Side-chain preferences of a nanobody modelled against CutA

The target is the divalent-cation tolerance protein CutA: MAEILTVLTTTGSQEEAQTLAAGAIERRVAACAQISGPVTSVYRWEGTVQTDAEWQVLFKTSGQRYEALETYLREAHSYDVPEIVATEVVRGSADYLRWVAEETRPAQPS

The starting binder is a nanobody: QVQLQESGGGLVQAGGSLRLSCAASGRTDSIYAMGWFRQAPGKEREFVATISWRKGITYYTDSVKGRFTISRDNAKNTVYLQMNSLKPDDTAVYYCAADGNAFFFAYNPDKYDYWGQGTQVTVSS

Predicted starting complex, target first:
């Protein structure tokens, strides 16, 4: 079975989350993107603790397409330092994992 | 620190155009985004448009989409707002703002660390 990954990013607006999700599906660098939020993010920036609302985008992709997804996100994401974190799917339902692998194959030229 | 200097405001008839400029000086290597907010008399300050500094990704409030264009010149540390098809409801003081945070929160004025003094835009009917 092909390696399957979940990849998490966060955005500062729901509109950006929707844009990143749709673009990843269109480019076939992810099979699915799930948007949730707002979440409360607490972090330190230049010595000061920040509290902000963010939206999470969870992608399902294949190991073959991970680098393409990361490249897309680095280019399209408005943050200079975007969160792009992958977690390996160690088990899943076979039909779903196969679907993810199939939907992340690069598009054939017409 | 970062200092912001606005220019280009003034009086214009409805349907007209203005171009605002905002030049940044000082520690400009700490700028991650720049943009424009506005405040009309008796109203709260509202988001107008912002641009991420290195990637050039833009956001606009709905009421200005299609009429206003934000752009940047990184070599001059300057952001521009081209305002076309101006309406009386666009009358406000326009403030330039800069974000010192690499995690870009375009719509929230509290996340912008640096502000200009404002420039008046008046659109007559």
């Amino acid at each position: 079975m092909a390696e399957i990954l979940t990849v998490l990013t966060t955005t500062g607006s729901q509109e950006e989350a929707q844009t990143l999700a749709a673009g990843a599906i269109e480019r076939r660098v992810a099979a699915c993107a799930q948007i949730s939020g707002p979440v409360t993010s607490v972090y330190r920036w230049e010595g000061t603790v920040q509290t902000d609302a963010e939206w999470q985008v969870l992608f399902k992709t294949s190991g073959q397409r991970y680098e393409a997804l990361e490249t897309y996100l680095r280019e399209a994401h408005s943050y200079d330092v975007p969160e792009i974190v992958a977690t390996e799917v160690v088990r899943g339902s076979a039909d779903y994992l196969r679907w993810v692998a199939e939907e992340t194959r690069p598009a054939q030229p017409s | 620190q970062v200092q912001l200097q606005e220019s280009g405001g003034g009086l214009v008839q409805a349907g007209g155009s203005l171009r605002l400029s905002c030049a940044a000086s000082g520690r400009t290597d700490s700028i991650y985004a720049m943009g424009w907010f506005r405040q009309a008399p008796g109203k709260e300050r509202e988001f107008v448009a912002t641009i991420s500094w290195r990637k050039g990704i833009t956001y606009y409030t709905d009421s200005v989409k299609g009429r206003f264009t934000i752009s940047r010149d990184n070599a001059k540390n300057t952001v521009y707002l081209q305002m076309n098809s101006l309406k009386p409801d666009d009358t406000a003081v326009y403030y330039c703002a800069a974000d010192g945070n690499a995690f870009f929160f375009a719509y929230n004025p509290d996340k912008y660390d640096y502000w200009g003094q404002g420039t008046q835009v008046t659109v007559s009917s």

Residues are numbered sequentially along each chain, without an antibody numbering scheme. The site on CutA includes strands bearing the aromatic Tyr43 and Trp45, the polar Gln50 and the acidic Asp52 and Glu54. A second stretch leaves a helix at Arg74 to Ala76 and continues as a loop from His77 to Val81, while Ser13 and Glu16 offer further polar contacts. The nanobody's CDR3 spans the strands and this loop, and its CDR2 meets the helix end. All structures and binding changes described here come from computational prediction, with no laboratory measurement. Each variant is made from and compared with the incumbent, the best design so far.

The first variant carries I57T in CDR2, where Ile57 rests against target Ala76 and Ser78. The mutation is predicted to diminish binding and is discarded. No reliable pose emerges, but the smaller, more polar threonine plausibly covers this patch less well.

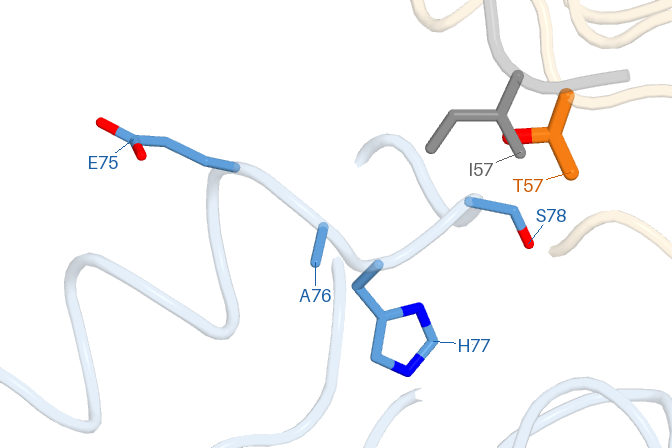
I57T beside target Glu75, Ala76, His77 and Ser78, with the old side chain in gray, the new one in orange and target residues in blue. The close-ups each come from a single predicted structure, whose polar contacts are dashed; the description keeps to bonds found in a majority of the models.

In CDR3, A102K replaces an alanine that touches target Trp45 and forms a backbone hydrogen bond with Asp80. Predicted binding is essentially unchanged, so alanine stays. Lys102 keeps both contacts and adds a backbone bond to target Val81, but binder Tyr32 and Gly100 lose their contacts with Trp45, which may offset the gain.

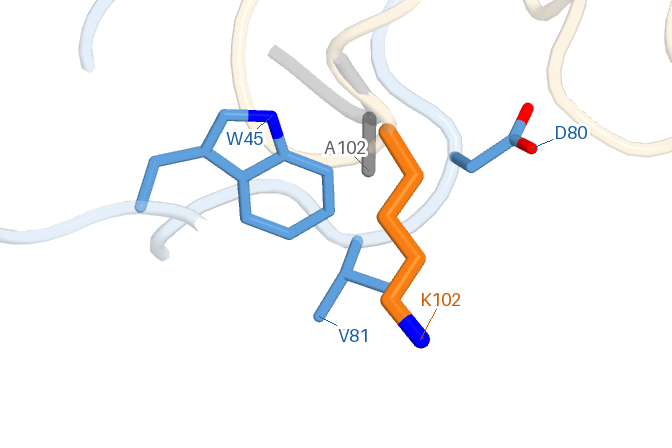
A102K with target Trp45, Asp80 and Val81.

The next variant combines K55G, F103L and K111D. Lys55 in CDR2 hydrogen-bonds to the target backbone at Arg74, His77 and Tyr79. In CDR3, Phe103 sits among target Tyr43, Trp45, Tyr79 and Val81, while Lys111 bonds to Gln50 and forms a salt bridge with Asp52. Together the mutations are predicted to diminish binding greatly, and none is kept. The pose is uncertain. Lost backbone bonds, a missing aromatic ring and a charge reversal beside Asp52 could each contribute.

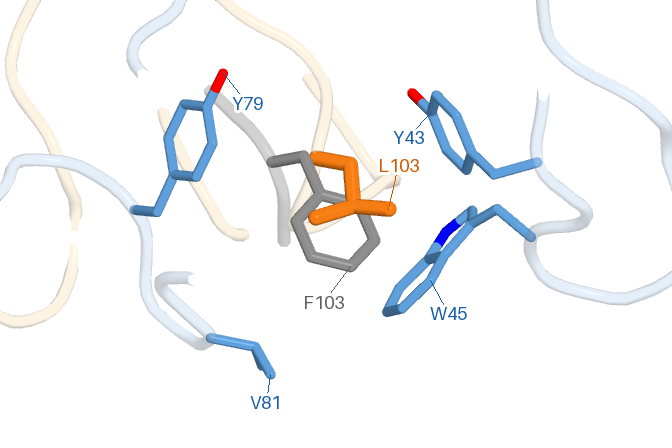
F103L, with the variant laid onto the earlier design's pose, among target Tyr43, Trp45, Tyr79 and Val81.

F104D puts a carboxylate in place of a CDR3 ring that lies against target Ser78 and Tyr79. Predicted binding diminishes sharply, and the incumbent stands. With no dependable pose the cause must be inferred: aspartate gives up the ring's packing and brings negative charge toward an already acidic surface.

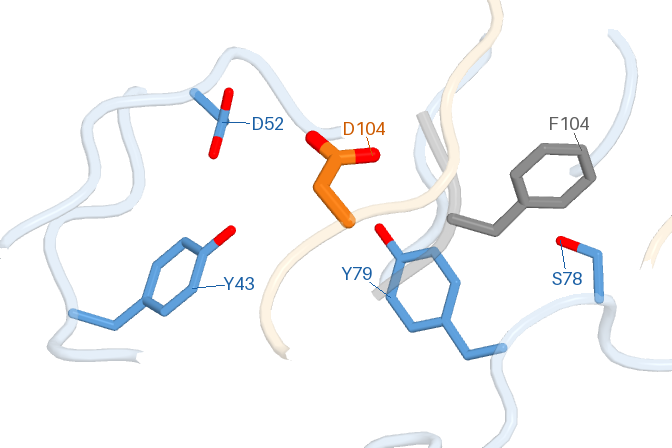
F104D, with the variant laid onto the earlier design's pose, near target Tyr43, Asp52, Ser78 and Tyr79.

A102F returns to the alanine beside target Trp45 and Asp80. This mutation is predicted to diminish binding and is dropped. The complex cannot be placed with confidence. Since the long but flexible lysine is tolerated here, the difficulty may be the rigid bulk of a phenyl ring.

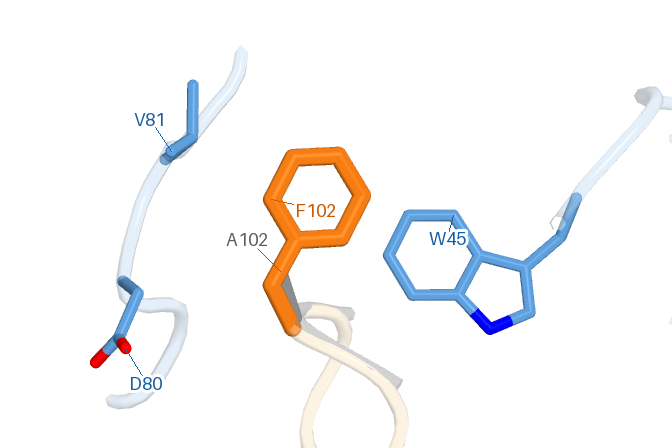
A102F with target Trp45, Asp80 and Val81.

Y59N shortens a CDR2 tyrosine that leans on target Glu16 and hydrogen-bonds to it. Computed binding stays about level, and tyrosine is retained. Asn59 only grazes target Ser13 and Ser78. Elsewhere, binder Tyr32, Gly100 and Ala102 lose contact with target Trp45, while binder Tyr107 gains contact with Gly12. The bond to Glu16 thus appears dispensable.

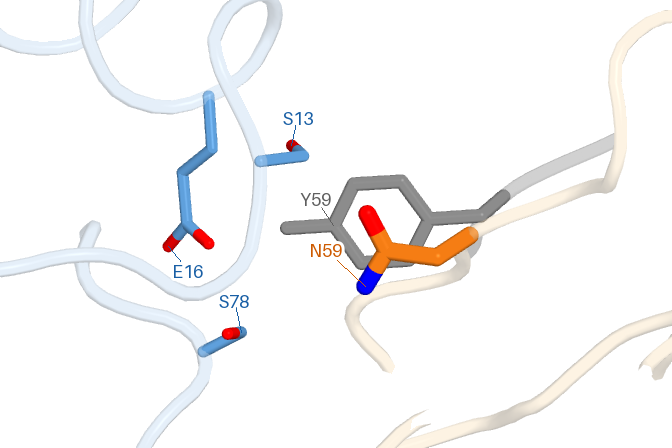
Y59N with target Ser13, Glu16 and Ser78.

Y107F removes the hydroxyl from a CDR3 tyrosine resting on target Ser13. The prediction shows no appreciable change, and the mutation is not adopted. Phe107 makes the same contact, suggesting that the hydroxyl contributes little.

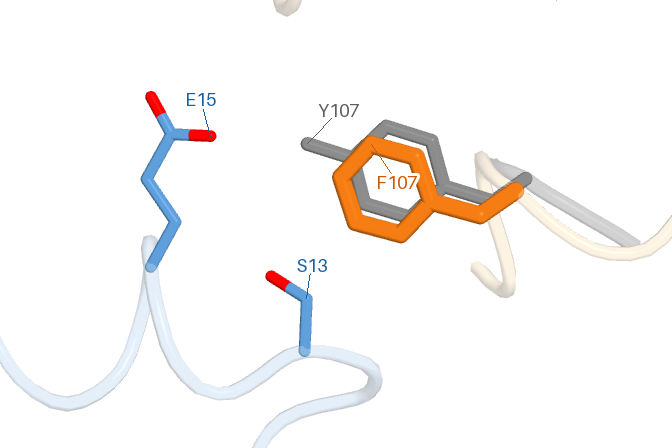
Y107F with target Ser13 and Glu15.

F105P replaces a CDR3 ring that touches target Gly12, Asp52 and Glu54. Modelled binding holds steady, so the incumbent remains. Pro105 lies against target Tyr79 instead, and binder Tyr32, Gly100 and Ala102 again lose their contacts with Trp45. The contacts do not explain why so much rearrangement has so little effect.

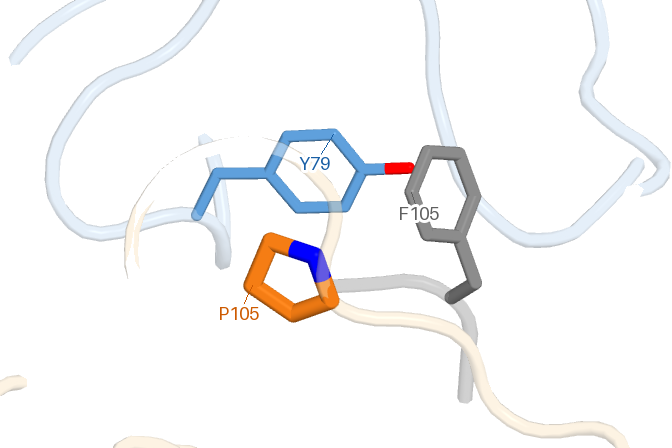
F105P beside target Tyr79, with the old binder laid onto the new pose.

In CDR2, R54F exchanges the arginine that forms a salt bridge with target Asp80 for an aromatic residue. It is predicted to diminish binding severely and is set aside. No trustworthy pose is available, but a phenyl ring could shield the carboxylate from water while offering it no polar partner.

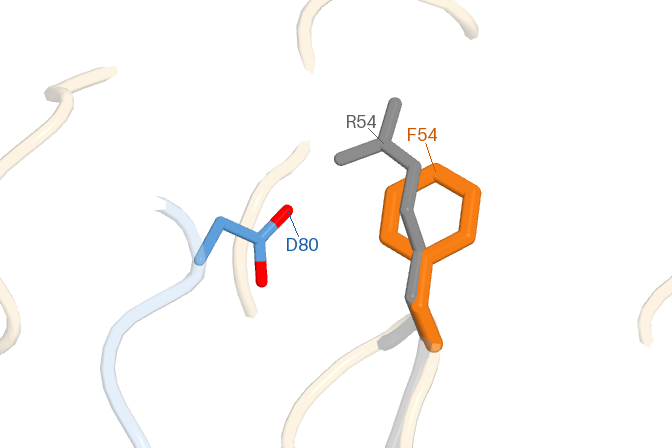
R54F beside target Asp80, with the variant laid onto the earlier design's pose.

R54N, I57F and A102P together alter the arginine paired with target Asp80, the isoleucine on Ala76 and Ser78, and the alanine beside Trp45. The combination is predicted to boost binding and becomes the incumbent. Asn54 hydrogen-bonds to target Asp80, so a salt bridge there seems unnecessary in this setting. Phe57 extends its coverage to target His77. Pro102 keeps the Trp45 contact and makes backbone bonds with both Asp80 and Val81, perhaps stiffening CDR3 with its carbonyl well placed. These gains apparently outweigh the loss of contacts from binder Tyr32 and Gly100 to Trp45 and from Tyr59 to Glu16, as well as the approach of binder Asp113 to the like-charged target Glu46. No single mutation can be credited.

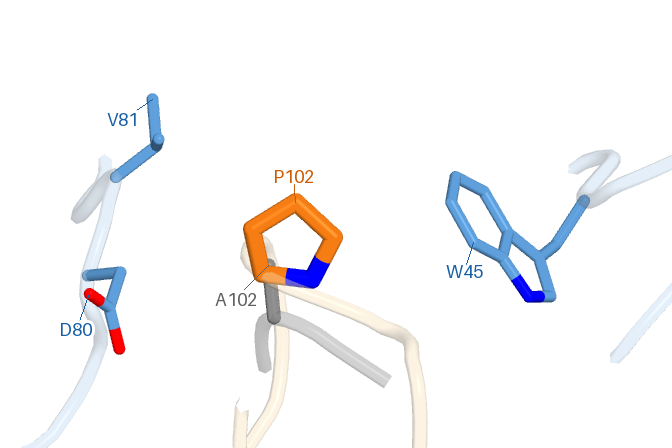
A102P with target Trp45, Asp80 and Val81.

F104R changes a ring that, in the new incumbent, contacts target Tyr43, Glu54 and Tyr79. The result is a predicted boost in binding, and the mutation is carried forward. Arg104 still lies against Tyr79 while forming a hydrogen bond with target Gln50 and a salt bridge with Asp52. Binder Asn101 gains a bond to target Tyr43, binder Lys111 gives up its bond to Gln50, and the close approach of Asp113 to target Glu46 disappears. A long, positive side chain probably suits these acidic strands, consistent with the opposite effect of aspartate.

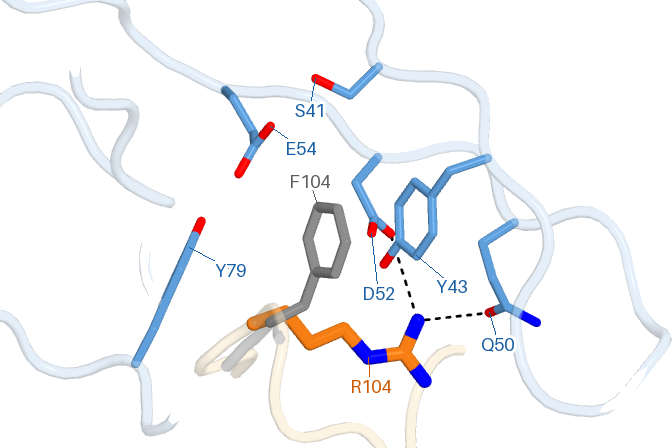
F104R with target Ser41, Tyr43, Gln50, Asp52, Glu54 and Tyr79.

Another variant joins N54K, F57Y and N101Y. Asn54 bonds to target Asp80, Phe57 covers target Ala76 to Ser78, and Asn101 in CDR3 bonds to target Tyr43 while touching Trp45. Binding is predicted to diminish greatly, and all three are rejected. The pose is unresolved. Although lysine could in principle pair with Asp80, its length, the added hydroxyl at 57 or the bulk at 101 may disturb the fit.

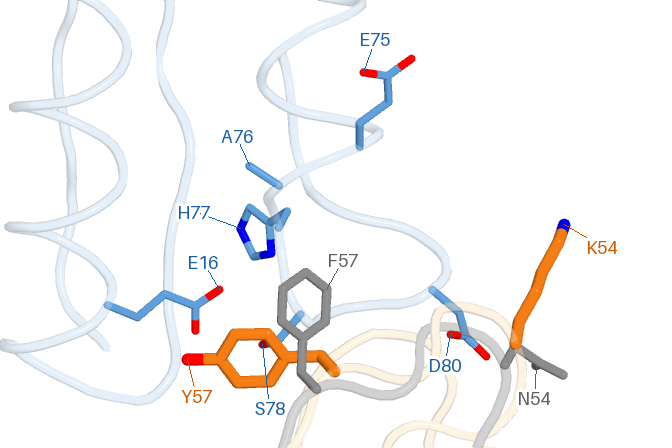
F57Y and N54K with target Glu16, Glu75, Ala76, His77, Ser78 and Asp80.

In CDR1, Y32F takes the hydroxyl from a tyrosine lying against target Asp80. Expected binding is much the same, and tyrosine stays. Phe32 preserves the contact, which suggests that the hydroxyl is not needed, although binder Arg104 no longer rests on target Tyr79.

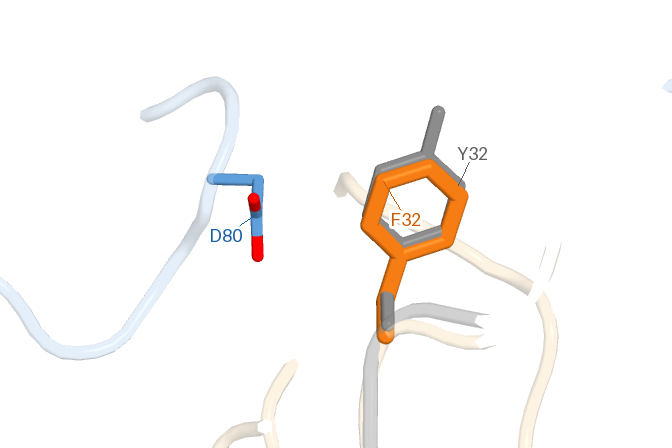
Y32F beside target Asp80.

S52D, P102A and Y107S are made together. Binder Ser52 in CDR2 only brushes target Ser78, Pro102 engages target Trp45, Asp80 and Val81, and Tyr107 touches target Ser13. This variant is predicted to diminish binding substantially and is discarded. The new aspartate still scarcely reaches Ser78, Ala102 loses Val81, and Ser107 has no stable partner. Binder Arg104 also loses its bonds to target Gln50 and Asp52, while binder Lys111 regains Gln50 and Phe105 shifts from target Ser78 to Asp52 and Glu54. A looser CDR3 or the added negative charge might be responsible, but the effects cannot be separated.

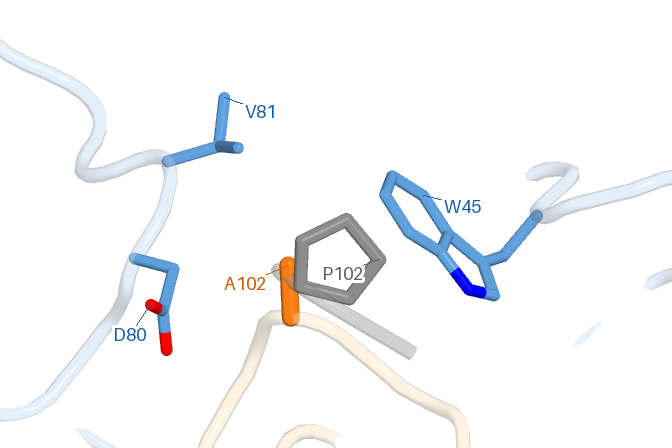
P102A with target Trp45, Asp80 and Val81.

F57I, R104G and Y107I replace the ring over target Ala76 to Ser78, the arginine engaging Gln50, Asp52 and Tyr79, and the tyrosine on Ser13. Predicted binding diminishes, leaving the incumbent in place. Ile57 misses target His77, Gly104 retains only a trace of contact with Tyr79, and Ile107 just reaches Gly12. Binder Pro102 loses its packing against target Val81, and Lys111 its bond to the Thr51 backbone. New contacts from binder Tyr59 to target Glu15 and Glu16, and a salt bridge from binder Lys65 to Glu15, apparently fail to compensate.

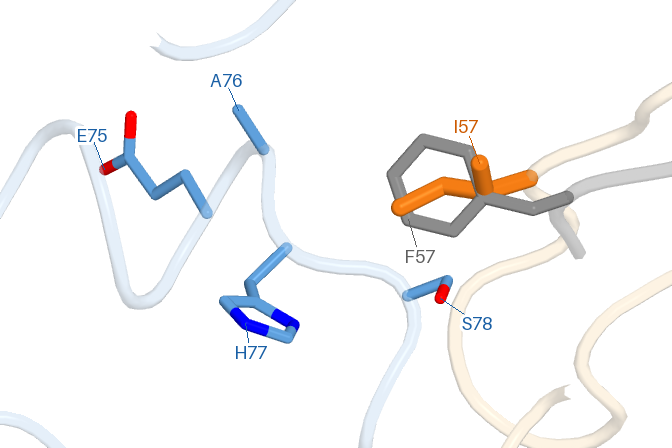
F57I with target Glu75, Ala76, His77 and Ser78.

Y107R places a positive side chain where tyrosine rests on target Ser13. It is predicted to boost binding, and this variant becomes the incumbent. Arg107 makes only glancing contact with Ser13, which now hydrogen-bonds to binder Tyr59. The arginine's own contacts do not explain the gain. That new bond, or longer-range attraction to target Glu15 and Glu16, may do so.

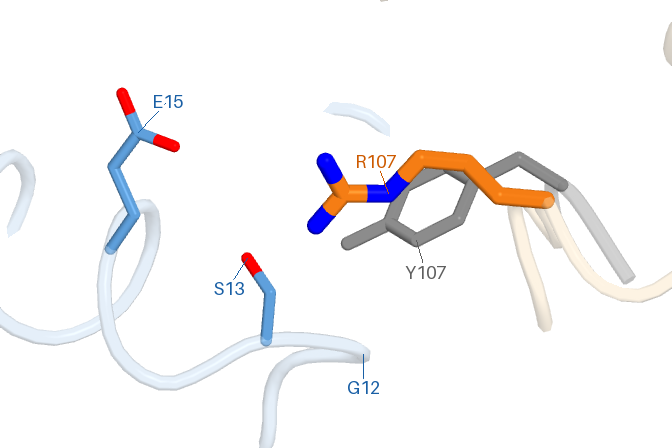
Y107R with target Gly12, Ser13 and Glu15.

F57I, D99S and R104F change the ring over target Ala76 to Ser78, a CDR3 aspartate with no stable target contact, and the arginine at target Gln50, Asp52 and Tyr79. Computed binding diminishes steeply, and none is retained. Ile57 touches only target Ser78, Ser99 has no steady partner either, and binder Tyr59 loses its bond to Ser13. Phe104 lies against target Tyr43, Asp52, Glu54 and Tyr79 without arginine's polar bonds. Their loss probably matters, given the result of F104R alone, though the other mutations may add to the cost.

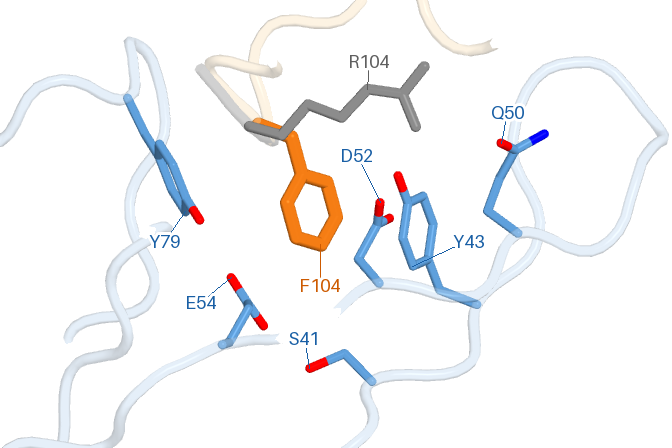
R104F with target Ser41, Tyr43, Gln50, Asp52, Glu54 and Tyr79.

Y32N substitutes a small amide for the CDR1 ring against target Asp80. The predicted effect on binding is neutral, and tyrosine is kept. Asn32 hydrogen-bonds to Asp80, seemingly an even exchange for the lost packing.

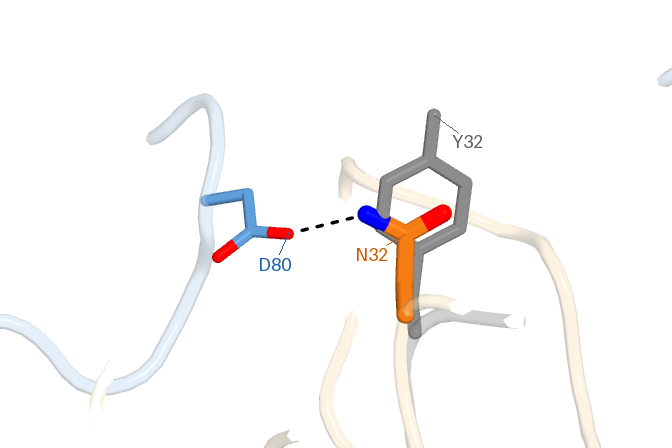
Y32N beside target Asp80.

The best design overall carries R54N, I57F, A102P, F104R and Y107R, which together are predicted to boost binding greatly over the start, with a confidently modelled interface. Its sequence is: QVQLQESGGGLVQAGGSLRLSCAASGRTDSIYAMGWFRQAPGKEREFVATISWNKGFTYYTDSVKGRFTISRDNAKNTVYLQMNSLKPDDTAVYYCAADGNPFRFARNPDKYDYWGQGTQVTVSS

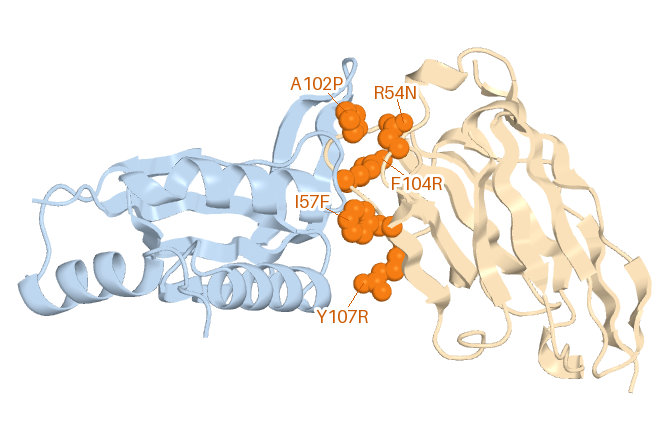
The whole final complex, with the target in pale blue, the binder in pale orange and side chains that differ from the start as orange spheres.

The predictions favor a binder that meets the acidic strands of CutA with long, positive side chains. Binder Arg104 and Lys111 both pair with target Asp52, and arginine at 107 is favored despite little direct contact. The gains at 104 and 107 are the best supported, because each arises from a single mutation. Along the target's helix end and loop, the preferred combination is a polar partner for Asp80 at binder position 54, phenylalanine at 57 over Ala76 to Ser78, and proline at 102 against Trp45 and Val81. Binder Lys55 bonding to the target backbone, Asn101 bonding to Tyr43, and Phe103 among Tyr43, Trp45 and Val81 also seem worth preserving, although each is tested only alongside other mutations.

Binder positions 32, 59 and 105 tolerate the substitutions tried. The predictions disfavor an acid at 104, a phenyl ring at 54 or 102, and a small polar residue such as threonine at 57.